The target is a resolvase/invertase-type recombinase catalytic domain-containing protein from Bacillota.

Target sequence: MEKYGYIRVSTKDQNPERQSAAFEKYGIRSENVYLDKASGKNFERPAYQKMLKMVKKGDVITIKSIDRLGRNYGEILDQWRFITKDLSAGIEVLDIIILFI

Starting antibody Fv (each chain numbered sequentially, with heavy residues marked H:, light residues L: and target residues unprefixed): VH: EVKLVESGGGLVQPGGSLTLSCATSGFTFSDYNMYWVRQTPEKRLEWVAYIADDGYFQYYSDAVKGRFTISRDNAKNTLFLQMSRLKSEDTAVYYCARLLTYDMDYWGQGTSVTVSS VL: DVVMTQTPLSLPVSLGDQASISCRSSQSLLNSRGINSLHWYLQKPGQSPKLLIYKASNRFSGVPDRFSGSGSGTDFTLKISRVEAEDLGVYFCSQNPFGIEFTFGGGTKLEIK

Backbone model:
């Protein structure tokens, strides 16, 4: 079982270090962390695609939030089904949906 | 100290527009996904809109889809809700909200929006 | 769509009483990691909602130990062992583990008899 981490940031002002630190707590090696810089609404995620090619049955992908999987809700569902059903891999989402107001 | 401060509410006629702002401080704003949540006069809580920490992804409840726009300025630590074609059903107290990602969560104090003739 | 149902709608108590509030979900809230994504908030009069309990049973920082959460899957309970005046207000359960939509129960008003 391999554990992978996926990071998406949109600008140089975004700090991926909090996501990286969380991944270390989950036992994810730095070589298994894949990072994409978002380019607006483009879903061309070369690191994401490279990660998916490495993933095998029983592996686990860790992401900050479910919106890392797609540009819209339909794509998120499609990627979720692909990872969990076609690849037979697990997904772990770090965010707890608890609102701070 | 974590603070979320909403502003821009007020009285608006049906069909009108308002832009709400949420000024944040005391945390690294760009690390957090954000919501707008509203509380109706009947005291029911409803989510309104969601925006990812990098602003890449937005999602809206069906009640406001096509009429409201959520946005953020990470350089200014500010969240926005641009509301248009307002209806009486949009009358509520609007809160901005931060998701718990690693350890902690807080709510703002809210700003009131009233839509009436 | 996930429906969250709270009972009772109103719970009159005397100070010092035990209180119990139920939240039921139309779908299981248990995720693949064995975590129930069910949270409890208290809204005191004139205030915004504040987090009390997260992940069904964990007290948020500063929350007194007289508050406890329990349950799994679709049925959850919040208990207050000895109600104090500061506990009065409206209690909301919340969650939506599927997608990004966040849903709340209709609320339970804890009030003096």
């Amino acid at each position: 079982m391999e554990k992978y981490g996926y990071i998406r940031v949109s600008t140089k002002d975004q700090n991926p270090e909090r996501q990286s630190a969380a991944f270390e707590k989950y036992g994810i090696r730095s070589e298994n962390v894949y990072l994409d810089k978002a380019s607006g609404k483009n879903f061309e995620r070369p690191a994401y695609q490279k990660m998916l090619k490495m993933v095998k049955k029983g592996d686990v992908i860790t992401i900050k939030s479910i919106d890392r999987l797609g540009r819209n809700y339909g794509e998120i569902l499609d990627q979720w089904r692909f990872i969990t059903k076609d690849l037979s891999a697990g997904i772990e989402v770090l965010d707890i949906i608890i609102l701070f107001i | 100290e974590v603070k979320l401060v909403e502003s821009g509410g007020g009285l608006v006629q049906p069909g009108g527009s308002l832009t709400l702002s949420c000024a944040t401080s005391g945390f690294t704003f760009s690390d957090y996904n954000m919501y707008w949540v509203r509380q109706t006069p009947e005291k029911r809580l409803e989510w309104v809109a969601y925006i990812a920490d990098d602003g890449y992804f937005q999602y809206y409840s069906d009640a406001v889809k096509g009429r409201f726009t959520i946005s953020r300025d990470n350089a200014k630590n500010t969240l926005f809700l641009q509301m248009s074609r307002l209806k009486s059903e949009d009358t509520a107290v609007y809160y901005c909200a931060r998701l718990l990602t690693y350890d902690m969560d807080y709510w703002g104090q809210g700003t009131s929006v009233t839509v009436s003739s | 769509d996930v429906v969250m149902t709270q009972t009772p709608l109103s719970l009159p108590v005397s100070l010092g009483d035990q209180a119990s509030i139920s939240c039921r979900s139309s779908q299981s809230l248990l995720n693949s990691r064995g975590i129930n994504s069910l949270h409890w908030y208290l809204q005191k009069p004139g205030q915004s909602p504040k987090l009390l309990i997260y992940k069904a049973s964990n007290r948020f920082s500063g929350v007194p130990d007289r508050f406890s959460g329990s349950g799994s899957g679709t049925d959850f309970t919040l208990k207050i062992s000895r109600v104090e005046a500061e506990d009065l207000g409206v209690y909301f359960c919340s969650q939506n583990p599927f997608g990004i939509e966040f849903t709340f129960g209709g609320g339970t008003k804890l009030e003096i008899k």

All structures and binding outcomes here are computed predictions, not measurements.

## Design 1: H:A52D

H:Ala52, in CDR-H2, only grazes the target's Arg8 and Asp67. The short version for H:A52D: likely much worse binding, and the mutation is dropped. The complex cannot be modelled reliably, but a larger, acidic side chain may be crowded here and repelled by Asp67.

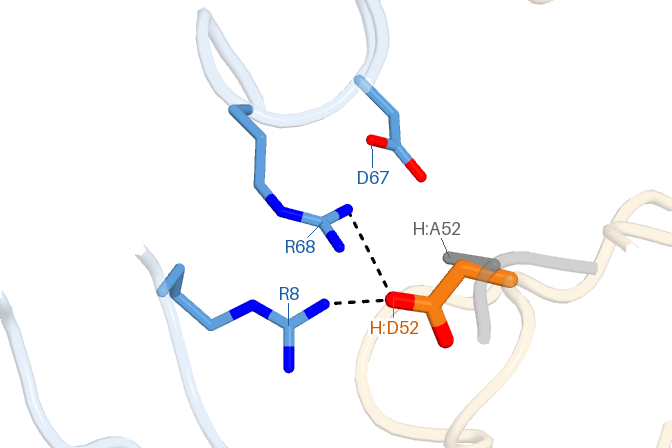
H:A52D beside Arg8, Asp67 and Arg68, with the old side chain gray, the new one orange and target residues blue. These views use one predicted model apiece and draw its polar contacts as dashes; the discussion ignores those that don't recur across predictions.

## Design 2: H:N33R

H:Asn33, in CDR-H1, hydrogen-bonds to Ser65 and Asp95. Swapping in H:N33R is predicted to weaken binding, so asparagine stays. No dependable pose emerges. Arginine could in principle pair with Asp95, but is perhaps too long for this polar site.

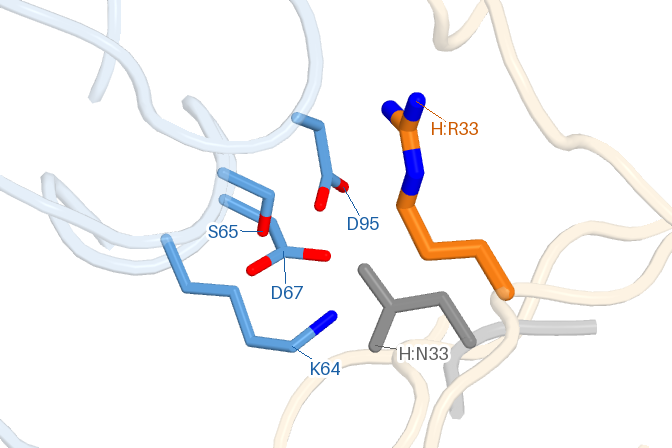
H:N33R with the target's Lys64, Ser65, Asp67 and Asp95.

## Design 3: H:Y59L

H:Tyr59, in CDR-H2, rests against Tyr73. For the H:Y59L variant, binding probably stays about the same, and the starting design is retained. Leucine also meets Tyr73, and H:Ser30 gains a hydrogen bond to the Asp13 backbone. Hydrophobic contact seems sufficient here, without the ring or hydroxyl.

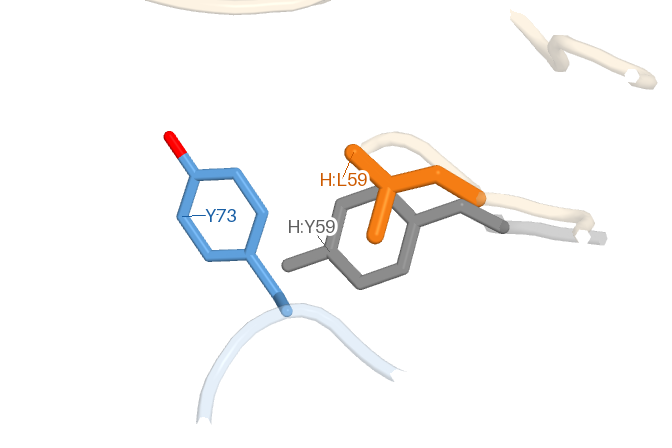
H:Y59L with the target's Tyr73.

## Design 4: H:M104K

H:Met104, in CDR-H3, has no lasting contact with the target. The short version for H:M104K: likely much better binding, making this the best design so far.

Lysine makes no stable contact either, but the pose shifts. H:Tyr102 gains hydrogen bonds with Asp95, including one between backbones, and H:Tyr50 gains one to Ser65, while H:Asp54 loses its packing against Ser10. The benefit appears indirect, perhaps through a change in how CDR-H3 sits.

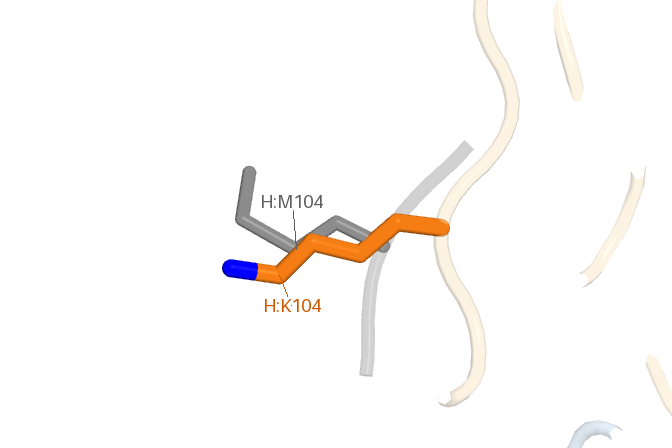
H:M104K with the old binder laid onto the new pose and no target residue near enough to draw.

## Design 5: L:H39W

L:His39, in CDR-L1, touched Ile98 at the start but has no regular partner in the best design so far. Swapping in L:H39W is expected to leave a weaker binder, so it is set aside.

Tryptophan finds no partner either. L:Phe98 gains contact with Ile66, but Asp95 loses its packing with H:Thr101 and its hydrogen bonds with H:Tyr102. The bulky ring may displace CDR-H3.

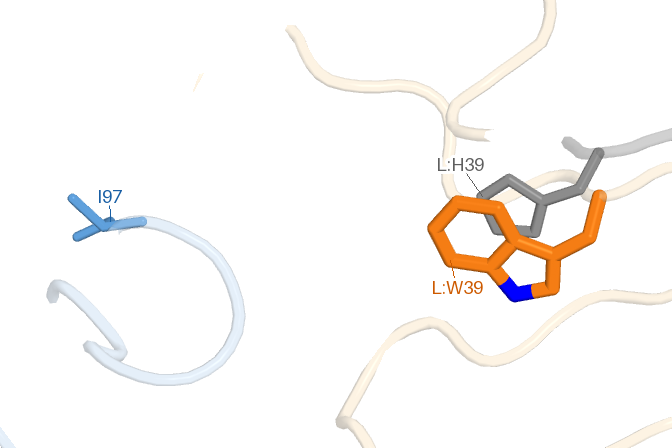
L:H39W with the target's Ile97.

## Design 6: L:N96S

L:Asn96, in CDR-L3, does not consistently touch the target. For the L:N96S variant, binding probably improves, and the mutation joins H:M104K in the best design so far.

Serine also stays off the target. However, L:Lys55 gains a hydrogen bond to the Ile97 backbone, and L:Phe98 trades Tyr73 for Ile66. A smaller side chain may let the surrounding loops settle more favorably.

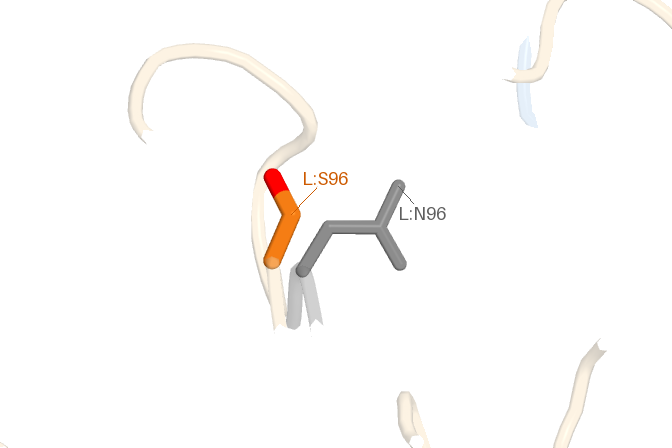
L:N96S, with no target residue near enough to draw.

## Design 7: H:Y56E

H:Tyr56, in CDR-H2, lies against Arg8, Ala38 and Ser39. The short version for H:Y56E: likely much worse binding, so tyrosine stays.

Glutamate keeps only Ala38 and forms no salt bridge with Arg8. H:Thr101 and H:Tyr102 stop packing against Asp95, as does L:Ser32 against Ile101. A flexible, charged side chain seems a poor replacement for the ring's broad surface.

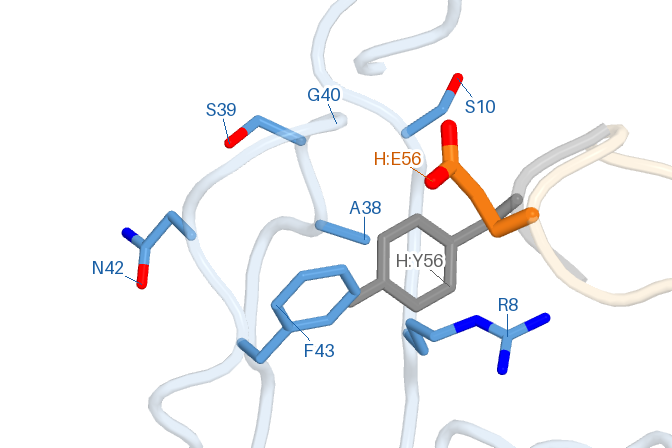
H:Y56E with target residues including Arg8, Ala38, Ser39 and Phe43.

## Design 8: H:Y56D

The same H:Tyr56, covering Arg8, Ala38 and Ser39, now becomes aspartate. Swapping in H:Y56D is predicted to weaken binding, and it is not kept.

Aspartate merely brushes Ser10. H:Asp53 ends up near the like-charged Asp95, which loses CDR-H3 contacts, although L:Asn31 and L:Arg33 pick up Phe100. Both acidic replacements suggest that this patch rewards packing more than a charge complementary to Arg8.

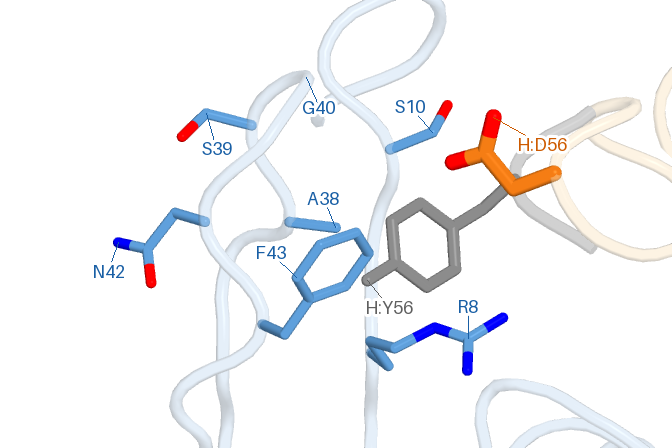
H:Y56D with target residues including Arg8, Ser10, Ala38 and Ser39.

## Design 9: H:D103L

H:Asp103, in CDR-H3, makes only glancing contact with Ile96 and Ile97. For the H:D103L variant, binding probably deteriorates, so aspartate stays.

Leucine gains no hold on these hydrophobic neighbors. H:Tyr102 loses Ile97, and L:Ser32 loses its hydrogen bond and packing with Ile101. The aspartate may matter mainly for loop shape.

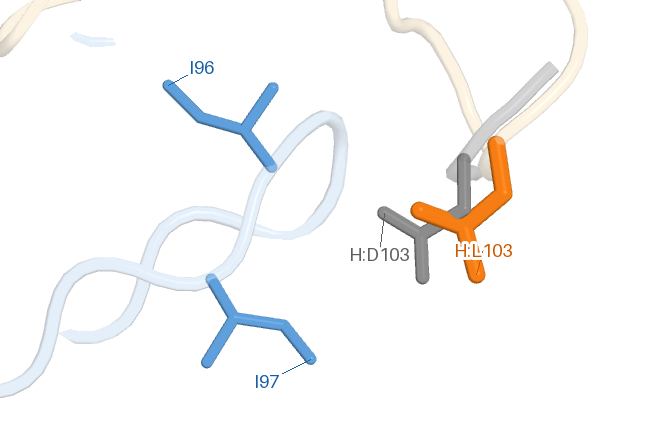
H:D103L with the target's Ile96 and Ile97.

## Design 10: L:L30V/L:I100V

L:Leu30, in CDR-L1, has no persistent target contact, while L:Ile100, in CDR-L3, touches Ile66 and Tyr73. The short version for L:L30V/L:I100V: likely better binding, and both mutations enter the best design so far.

L:Val30 remains off the target, and L:Val100 keeps only Tyr73. Packing is also lost between H:Tyr56 and Ser39, H:Tyr102 and Ile97, and L:Ser32 and Ile101. The contacts do not explain the gain, and neither mutation can be credited alone.

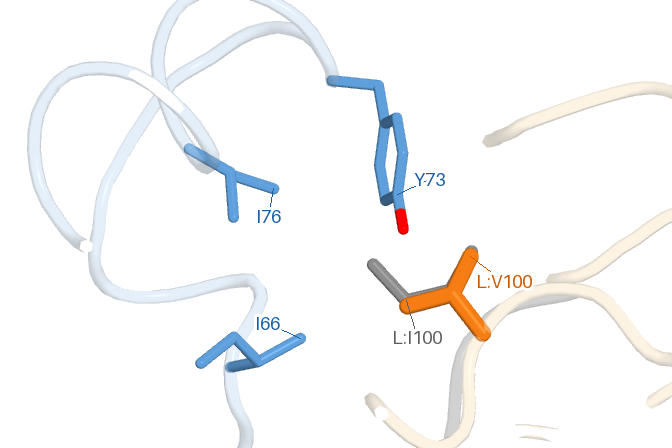
L:I100V with the target's Ile66, Tyr73 and Ile76.

## Design 11: L:F98L

L:Phe98, in CDR-L3, nestles among Ile66, Leu77, Trp80 and Phe100. Swapping in L:F98L is expected to leave a far weaker binder, so phenylalanine stays.

Leucine touches Tyr73 instead. H:Tyr56 regains Ser39, but L:Arg33, L:Ile35 and L:Lys55 lose contacts along the target's C-terminal stretch. The large ring probably anchors the light chain in a hydrophobic patch that leucine cannot span.

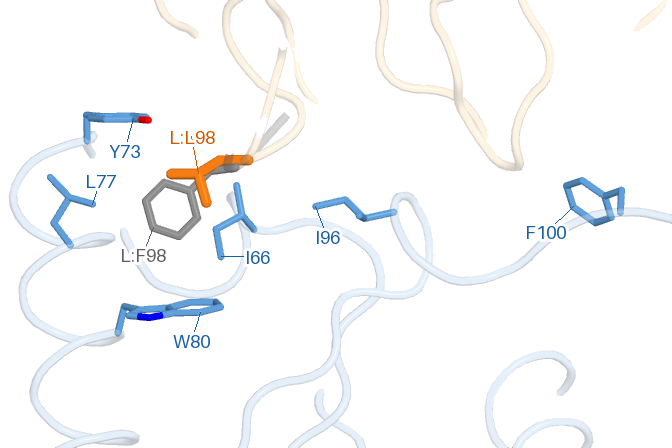
L:F98L with target residues including Ile66, Tyr73, Leu77, Trp80 and Phe100.

## Design 12: L:R33M

L:Arg33, in CDR-L1, lies along Leu99 and Ile101. For the L:R33M variant, binding probably deteriorates sharply, and the mutation is dropped.

Methionine contacts Glu92, Val93, Ile96 and Ile97 instead. L:Ser32 gains Trp80 and L:Tyr54 gains Leu99, while CDR-H3 loses its packing and backbone hydrogen bond with Asp95. The hydrophobic replacement may favor another arrangement at the heavy chain's expense.

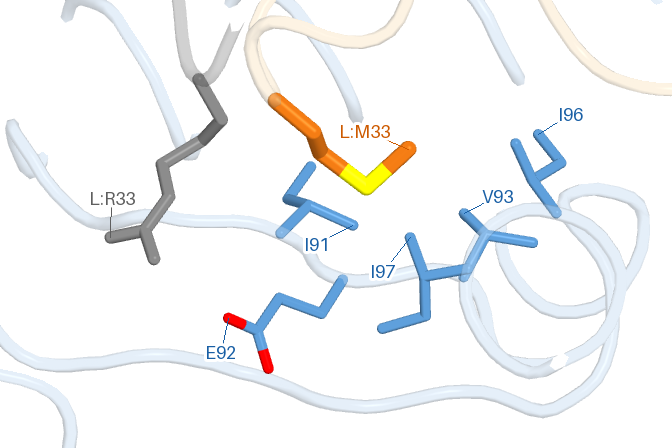
L:R33M with the old binder laid onto the new pose, beside the target's Ile91, Glu92, Val93, Ile96 and Ile97.

## Design 13: H:F57W

H:Phe57, in CDR-H2, fits against Asp67, Arg71, Asn72 and Ile76. The short version for H:F57W: likely much worse binding, so it is not adopted. The modelled placement is too uncertain to assign contacts, but the site may be too snug for an indole.

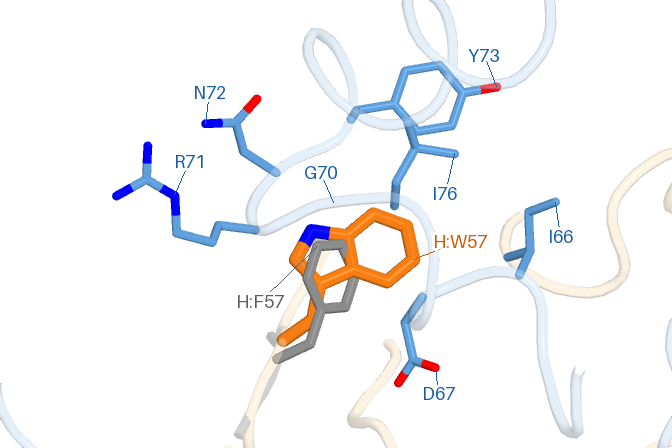
H:F57W with target residues including Asp67, Arg71, Asn72 and Ile76.

## Design 14: H:D54N/L:I35G

H:Asp54, in CDR-H2, forms a salt bridge with Arg8 and touches Ser10 and Gln14; L:Ile35, in CDR-L1, contacts Ile98. Swapping in H:D54N/L:I35G is predicted to weaken binding greatly, and neither mutation is kept.

Asparagine only skims Arg8, Gln14, Asp67 and Arg68, and glycine loses Ile98. Despite some new packing elsewhere, H:Asp53 approaches the like-charged Asp67, H:Tyr56 loses Ala38, and CDR-H3 loses contacts with Asp95. The missing salt bridge, the missing hydrophobic side chain or both could be responsible.

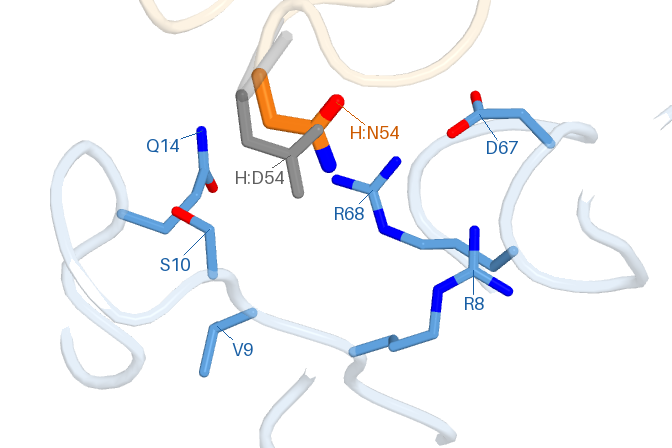
H:D54N with target residues including Arg8, Ser10, Gln14, Asp67 and Arg68.

## Design 15: H:T101I/L:P97G

H:Thr101, in CDR-H3, sits against Asp95, while L:Pro97, in CDR-L3, lightly touches Ile96, Ile98 and Phe100. For the H:T101I/L:P97G variant, binding probably deteriorates severely, and the pair is discarded.

No reliable pose is available. Isoleucine may suit the acidic neighbor poorly, and glycine may loosen CDR-L3, but their effects cannot be separated.

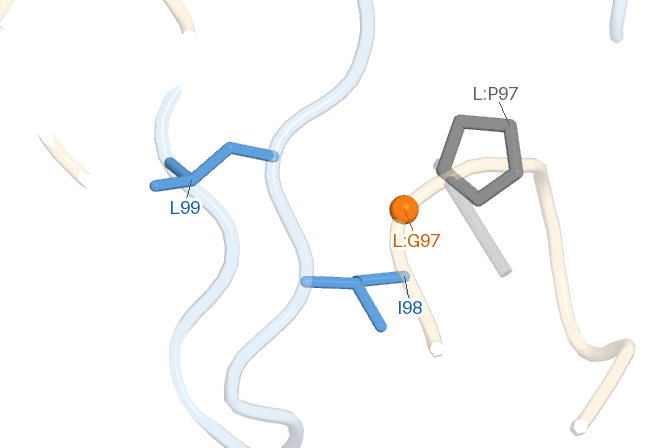
L:P97G with the target's Ile98 and Leu99.

## The best design and what the target wants

The best design overall carries H:M104K/L:L30V/L:N96S/L:I100V. It is predicted to bind far better than the start, with a confidently modelled interface.

Final sequence: VH: EVKLVESGGGLVQPGGSLTLSCATSGFTFSDYNMYWVRQTPEKRLEWVAYIADDGYFQYYSDAVKGRFTISRDNAKNTLFLQMSRLKSEDTAVYYCARLLTYDKDYWGQGTSVTVSS VL: DVVMTQTPLSLPVSLGDQASISCRSSQSLVNSRGINSLHWYLQKPGQSPKLLIYKASNRFSGVPDRFSGSGSGTDFTLKISRVEAEDLGVYFCSQSPFGVEFTFGGGTKLEIK

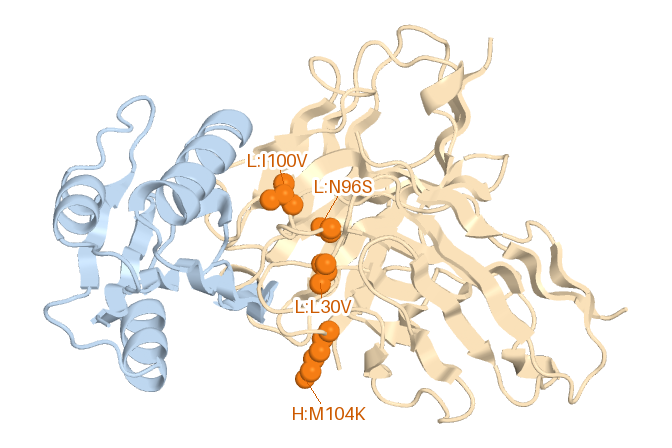
The final complex, with the target pale blue, the binder pale orange and side chains that differ from the start as orange spheres.

The predictions favor acidic residues facing the target's basic ones: H:Asp31 with Arg18, H:Asp53 with Lys64 and Arg68, and H:Asp54 with Arg8. Asp95 appears central, held by the compact, polar H:Asn33 and by H:Thr101 and H:Tyr102. Every design seen to lose those CDR-H3 contacts is predicted to bind worse.

Aromatic rings are favored at H:Tyr56 against Arg8 and Ala38, at H:Phe57 near Arg71 and Ile76, and at L:Phe98 in the hydrophobic patch around Trp80. At H:Tyr59, leucine serves about equally well. The target's stretch from Ile96 to Ile101 takes packing from L:Arg33 and L:Ile35, and hydrogen bonds to its backbone from L:Ser32 and L:Lys55.

The models argue against acids at H:Ala52 or H:Tyr56, bulkier residues at H:Asn33, H:Phe57 or L:His39, a smaller one at L:Phe98, and hydrophobic replacements for H:Asp103 or L:Arg33. They favor keeping the main contacts and tuning the residues behind them, as with H:Lys104 and L:Ser96.